Mutations in a nanobody designed against a DUF2849 domain-containing protein

Target, a DUF2849 domain-containing protein from a Rhodospirillaceae bacterium: MSIRTSRIPAENTAQAITANRLSDGSVIYLTAKDNWSERIEDCQSAPDPQAAKVLLHQAQRHAANGHVVGPYLFKIEHENGTPVALGRREIIRTRGPSVGTDLKRPI

Starting binder, a 122-residue nanobody (VHH): QVQLQESGGGLVQAGGSLRLSCAASGTIGRINYMGWYRQAPGKERELVASIFRDSNINYADSVKGRFTISRDNAKNTVYLQMNSLKPEDTAVYYCAVATPRRGYPRSLNVYWGQGTQVTVSS

The starting site has two parts. In one, binder Y33, Y37, L47, F52, N58 and W112 cover target L22 and the stretch from A64 to G70. In the other, the binder's CDR3 loop meets target N20, G25, R93 and P97. Numbering is sequential along each chain and follows no antibody scheme. All structures and binding outcomes here are computed rather than measured.

Design 1 combines G103R and L108F, and predicted binding is weakened relative to the starting binder. Binder G103 has no stable contact, whereas L108 rests against target N20 and shares a backbone hydrogen bond with target G25. The variant cannot be placed reliably on the target. A phenyl ring may crowd that backbone pairing, but the two mutations cannot be judged separately.

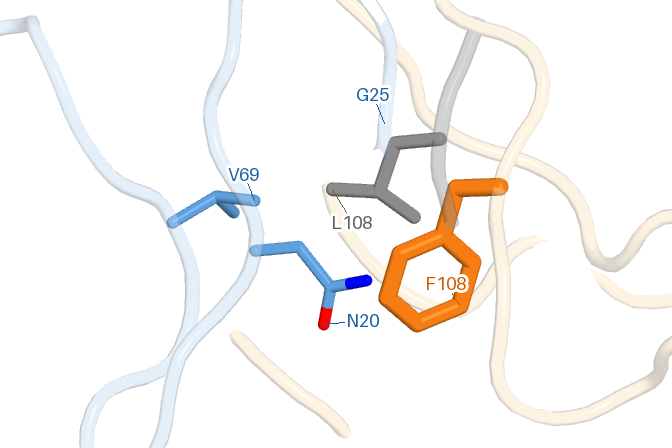
L108F with target N20, G25 and V69, showing the old side chain in gray, the new one in orange and target residues in blue. These views use one predicted model apiece and draw its polar contacts as dashes; the discussion ignores those that don't recur across predictions.

Design 2, Y33H with L108D, is worth a look because it is predicted to impair binding. Binder Y33 originally lies against target L22 and V69, and the variant has no dependable modeled position. Both mutations make contacting side chains more polar, which plausibly costs hydrophobic packing. The starting binder is kept.

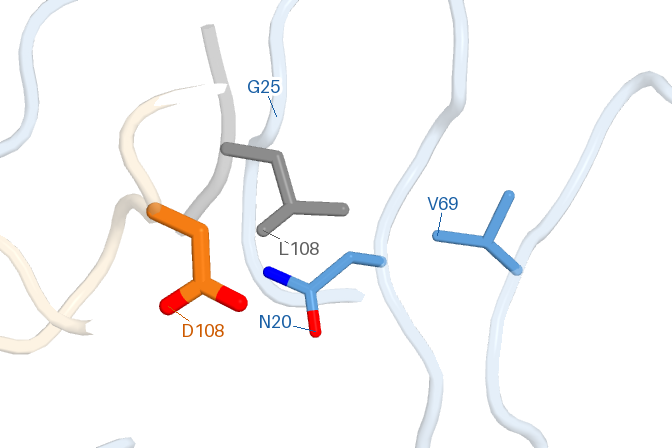
L108D with target N20, G25 and V69.

Design 3, S107Y, compared with the best design so far, is predicted to be equivalent. The serine's hydrogen bond to the backbone of target G25 gives way to tyrosine packing against target P97. Aromatic rings sit well on proline, so loss and gain may cancel. The mutation is not adopted here.

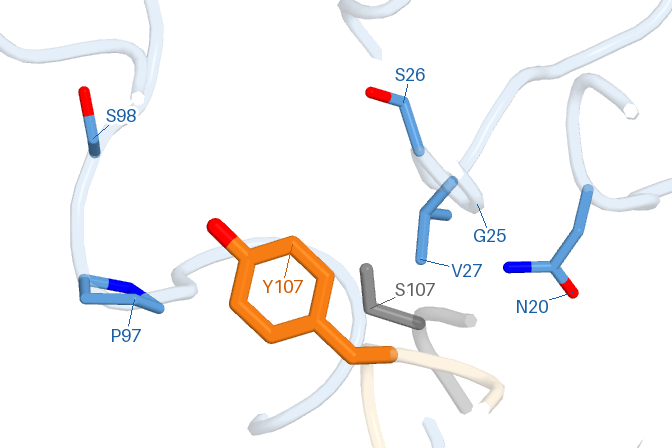
S107Y with target N20, G25, S26, V27, P97 and S98.

With the best design so far as the baseline, Y104N and R106G in design 4 raise predicted affinity. The binder shifts on the target, and N104 touches target G96 as well as P97, the tyrosine's former partner. G106 gives up the arginine's packing against target R93 but keeps the backbone hydrogen bonds to target N20 and R93. Removing a positive charge beside another arginine may help, as may glycine's flexibility, although neither mutation is isolated. Both are carried forward.

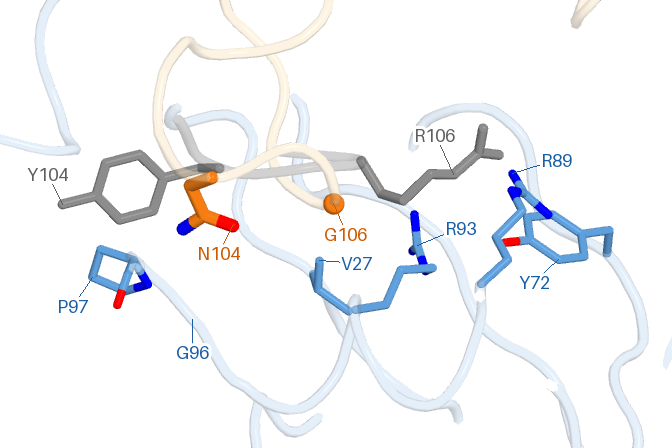
R106G and Y104N with target V27, Y72, R89, R93, G96 and P97.

Given L108V in design 5, binding is expected to improve. Valine preserves the contact with target N20 and the backbone hydrogen bond with target G25, and now also packs against G25. Nearby, binder P105 gains contact with target I92 while binder N104 loses target G96. The shorter, still nonpolar side chain probably fits this loop more closely, and it is retained.

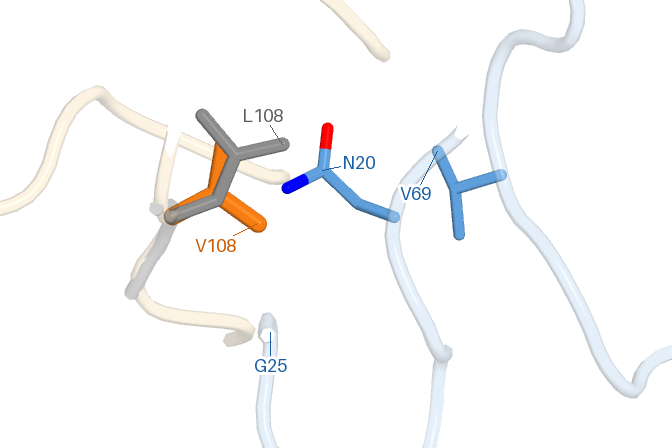
L108V with target N20, G25 and V69.

Design 6, the F52Y variant, is predicted to bind less tightly than the best design so far. Either ring lies against target G70 and Y72, and the added hydroxyl forms a hydrogen bond to target R89. That bond may not repay the cost of removing water from the polar groups. F52 stays.

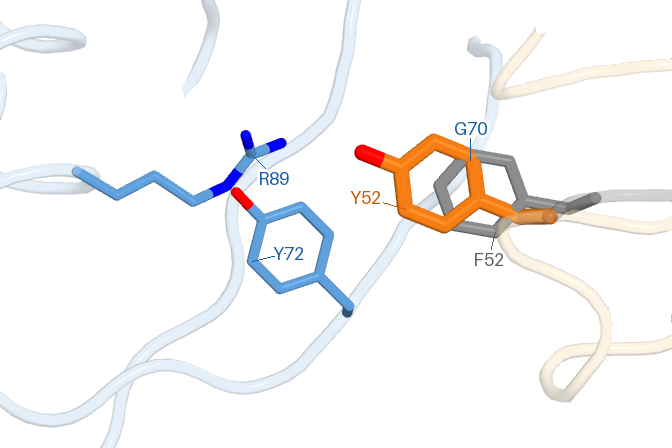
F52Y with target G70, Y72 and R89.

Design 7 combines G103R and G106V, and predicted binding is greatly weakened relative to the best design so far. Binder G103 only grazes target P97, while the G106 backbone bonds to target N20 and R93. No reliable complex emerges for the variant. A branched valine could distort that backbone, though the arginine may also contribute. Neither is kept.

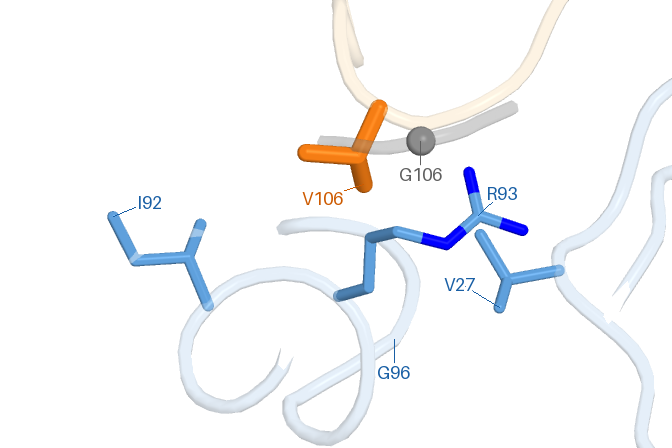
G106V with target V27, I92, R93 and G96.

Design 8, G106N alone, merits attention because it is predicted to impair binding severely. The binder again lacks a credible placement, so its hydrogen bonds to target N20 and R93 cannot be traced. Arginine is accommodated here in the starting binder, but the shifted arrangement since design 4 seems to need glycine's small size or backbone freedom. G106 stays.

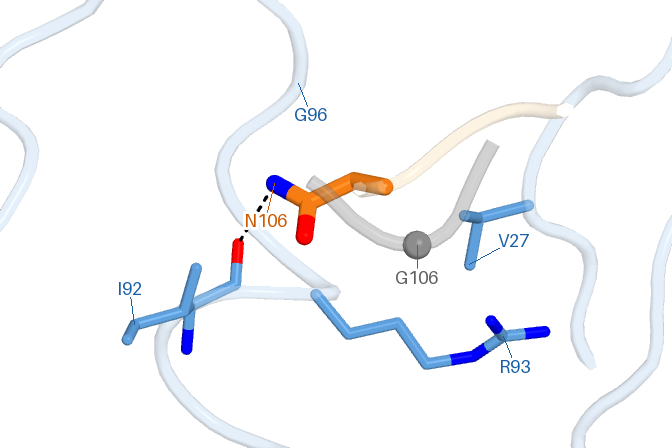
G106N with target V27, I92, R93 and G96.

Design 9, P105R with S107G, is computed to be about equivalent to the best design so far. Arginine takes over the proline's contact with target I92, presumably through its aliphatic stem. Glycine, like serine, only brushes target N20, G25 and V27, and the faint contact with target S26 disappears. Little changes at the interface, and neither mutation is adopted.

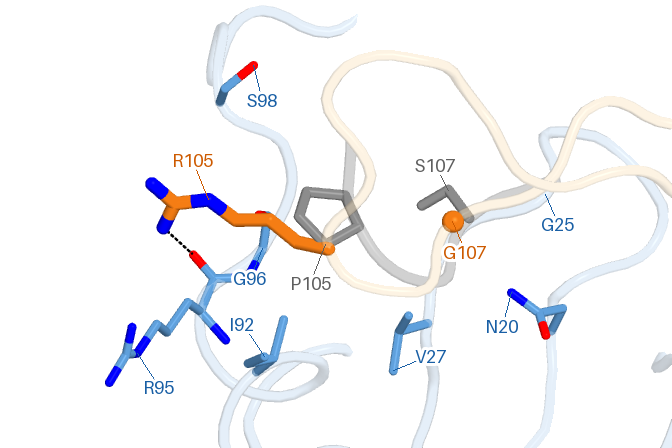
P105R and S107G with target N20, G25, V27, I92, R95, G96 and S98.

Against the best design so far, N58Q and S107Y in design 10 raise predicted affinity. Binder N58 has no persistent contact at this stage, but the longer glutamine reaches target Q60, packing against it and hydrogen bonding to its backbone. Y107 replaces the serine's glancing contacts with packing across target G25, S26 and V27. This comparison alone cannot apportion the gain, and both mutations are carried forward.

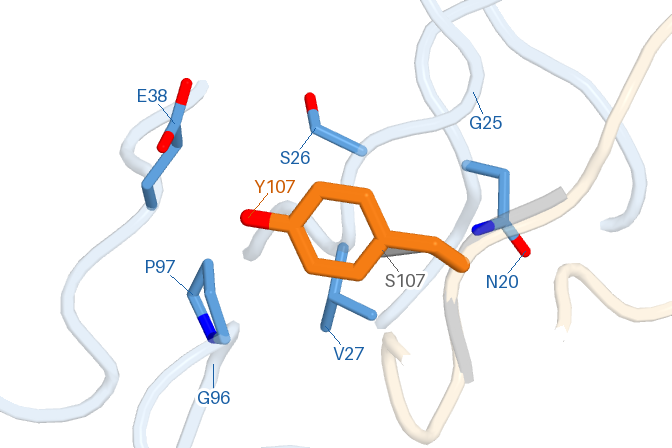
S107Y with target N20, G25, S26, V27, E38, G96 and P97.

Given S55G in design 11, binding is expected to diminish. Neither residue holds a contact with the target, yet binder F52 loses target Y72, binder V110 loses target L22, and binder R53 moves away from the like-charged target R89. Glycine may loosen CDR2 and so alter how the whole binder sits. S55 stays.

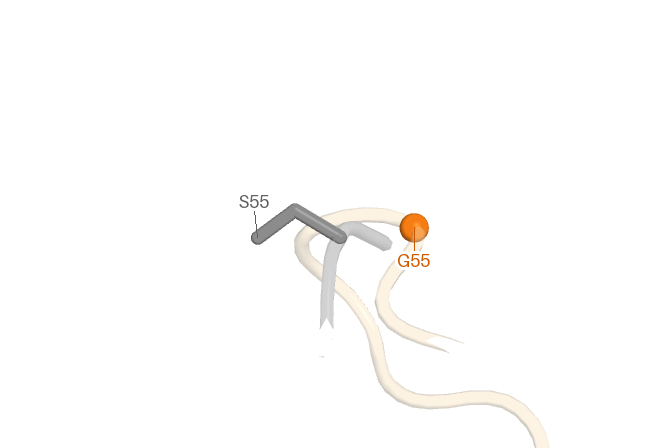
S55G, with no target residue near enough to be drawn.

Design 12, the Y107L variant, is predicted to bind far less tightly than the best design so far. Tyrosine spreads over target G25, S26 and V27, whereas the leucine variant cannot be positioned with confidence. A branched, wholly nonpolar side chain may suit this partly polar surface less well than tyrosine or the small residues seen earlier. Y107 stays.

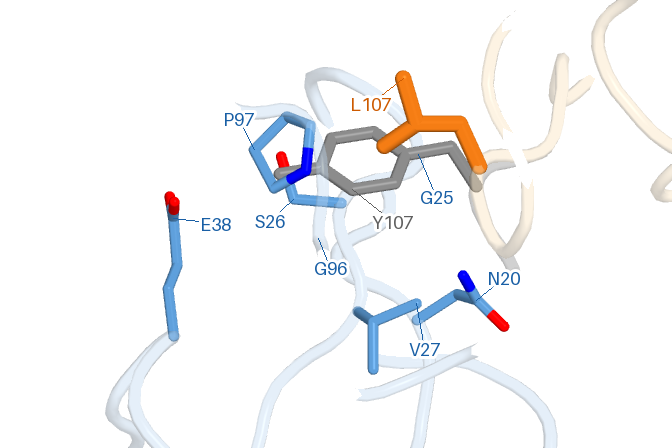
Y107L with target N20, G25, S26, V27, E38, G96 and P97.

Design 13 combines R53K and R101T, and predicted binding is much weakened relative to the best design so far. Binder R53 leans on target Y72, despite the nearby positive charge of target R89, and binder R101 hydrogen bonds to the backbone of target D24. Neither replacement maintains a contact. Arginine's reach and flat guanidinium group may matter at either position, and both arginines are kept.

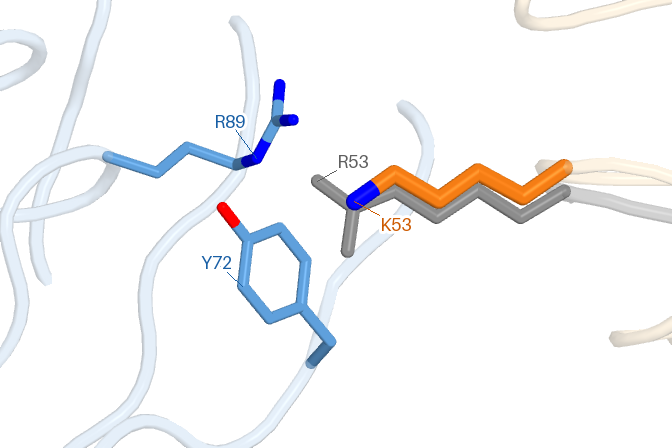
R53K with target Y72 and R89.

Design 14, Y107S, is worth a look because it leaves predicted binding about where it is. Packing against target G25, S26 and V27 fades to light contact at no evident cost. This agrees with design 3 and suggests that N58Q supplies most of the gain in design 10. The best design so far keeps Y107.

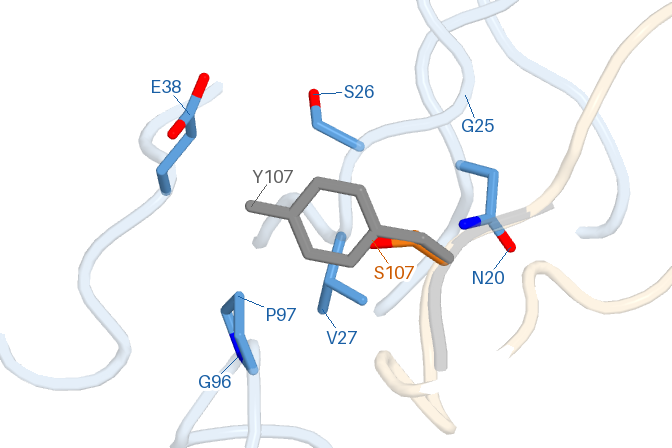
Y107S with target N20, G25, S26, V27, E38, G96 and P97.

Design 15, V110L, set beside the best design so far, is predicted to be equivalent. Both side chains rest on target L22, and the extra carbon finds no new partner. Either aliphatic residue appears to satisfy this hydrophobic contact, and V110 stays.

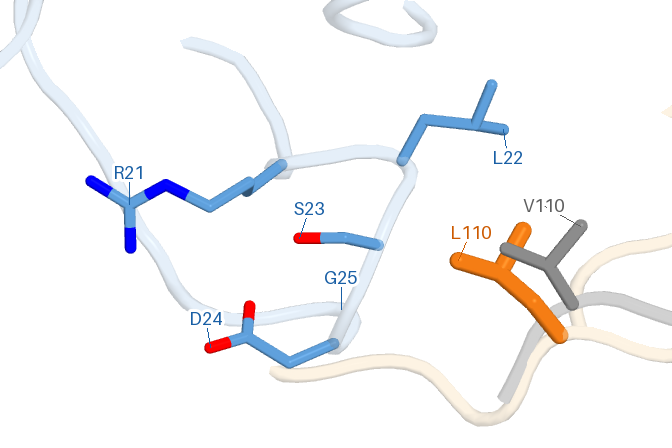
V110L with target R21, L22, S23, D24 and G25.

With the best design so far as the baseline, A98L in design 16 raises predicted affinity. Alanine makes no lasting contact, while leucine reaches target V69, probably filling a hydrophobic gap. Binder Y37 gains packing against target G66, and binder N104 now packs against target I92 and bonds to its backbone. Binder P105 loses target I92, and binder Q58 loses its hydrogen bond to target Q60. L98 is carried forward.

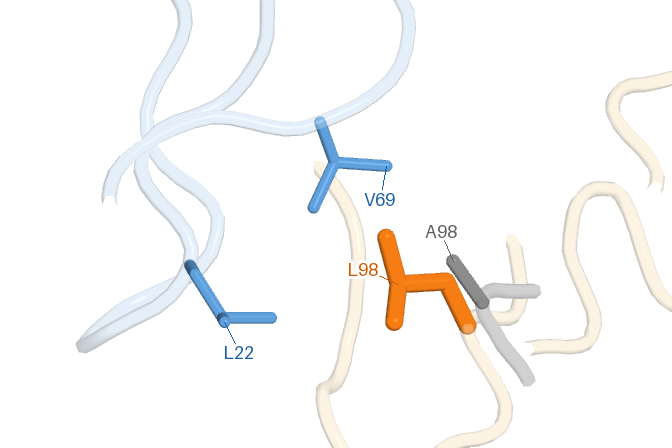
A98L with target L22 and V69.

Given V110W in design 17, binding is expected to diminish sharply. Valine sits against target L22, and with tryptophan no trustworthy complex is obtained. Since leucine is tolerated in design 15, the likely problem is the bulk of the indole ring. V110 stays.

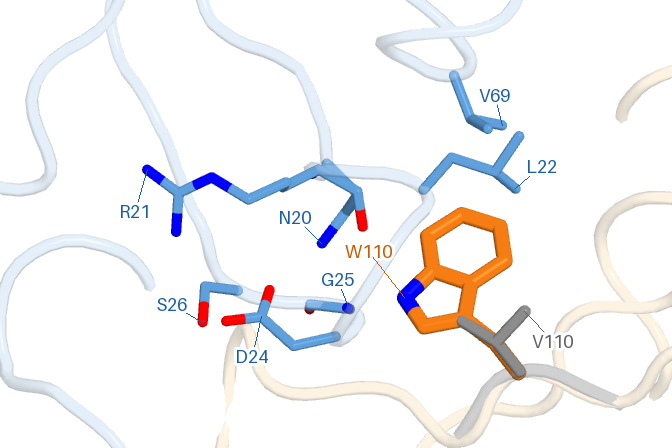
V110W laid onto the earlier design's pose, with target N20, R21, L22, D24, G25, S26 and V69.

Design 18, the variant with N56S and G103E, is predicted to bind more tightly than the best design so far. Binder position 56 has no consistent contact before or after, while E103 packs against target S98, which glycine only skims. Binder L47 loses target A63, binder F52 loses target Y72, and binder R53 no longer lies near target R89. The new packing or reduced charge repulsion could explain the gain, but neither mutation is tested alone. Both are carried forward.

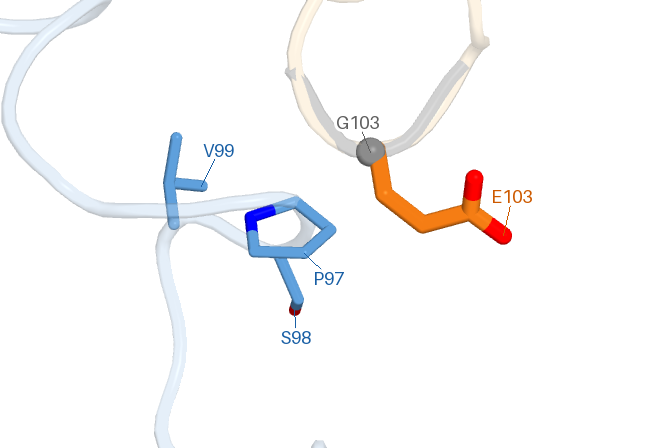
G103E with target P97, S98 and V99.

Design 19 combines L98M and N104H, and predicted binding is weakened relative to the best design so far. Methionine keeps target V69 and adds target L22. Histidine keeps target P97 but loses the asparagine's packing against target I92 and its hydrogen bonds to the target backbone at I92 and G96. Binder P105 regains target I92, while binder E103, Y107 and V110 lose target S98, P97 and L22, respectively. The missing hydrogen bonds are a plausible cause, though methionine may also displace V110. Neither mutation is kept.

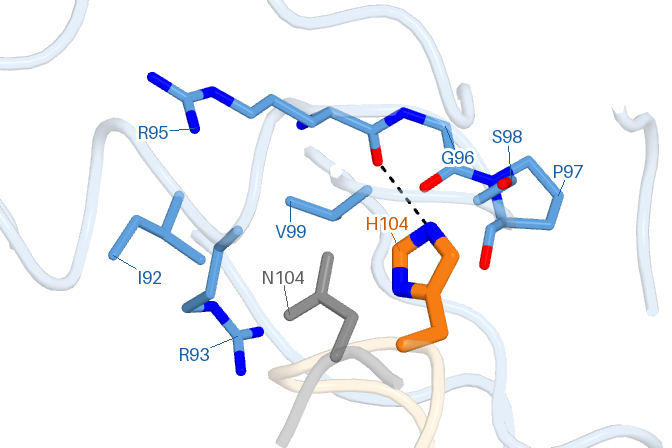
N104H with target I92, R93, R95, G96, P97, S98 and V99.

The best design overall is design 18, which carries N56S, N58Q, A98L, G103E, Y104N, R106G, S107Y and L108V. Its interface is modeled with confidence, and its predicted binding is far better than that of the starting binder.

Final sequence: QVQLQESGGGLVQAGGSLRLSCAASGTIGRINYMGWYRQAPGKERELVASIFRDSSIQYADSVKGRFTISRDNAKNTVYLQMNSLKPEDTAVYYCAVLTPRRENPGYVNVYWGQGTQVTVSS

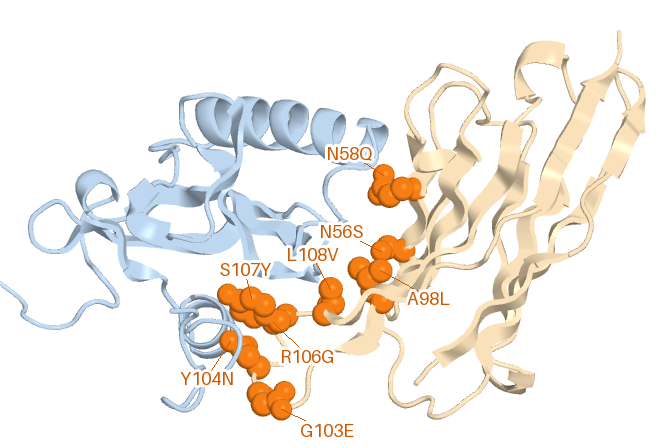
The final complex, with the target in pale blue, the binder in pale orange and side chains that differ from the start as orange spheres.

The predictions favor a binder that covers target L22, V69 and G70 with nonpolar side chains of suitable size. Binder Y33, Y37, F52 and W112 supply aromatic surfaces, leucine at 98 reaches target V69, and valine or leucine at 110 meets target L22. They also favor a CDR3 that lies close enough for hydrogen bonds involving backbone atoms: glycine at 106 against target N20 and R93, compact valine at 108 against target G25, and probably asparagine at 104 and arginine at 101. Glutamine at 58 and glutamate at 103 accompany predicted gains, with less certain individual roles, while position 107 accepts serine or tyrosine.

The predictions disfavor asparagine at binder position 106, leucine at 107, tryptophan at 110, tyrosine at 52 and glycine at 55. On the weaker evidence of paired mutations, they also argue against valine at 106, phenylalanine or aspartate at 108, histidine at 104, and replacing R53 and R101 together.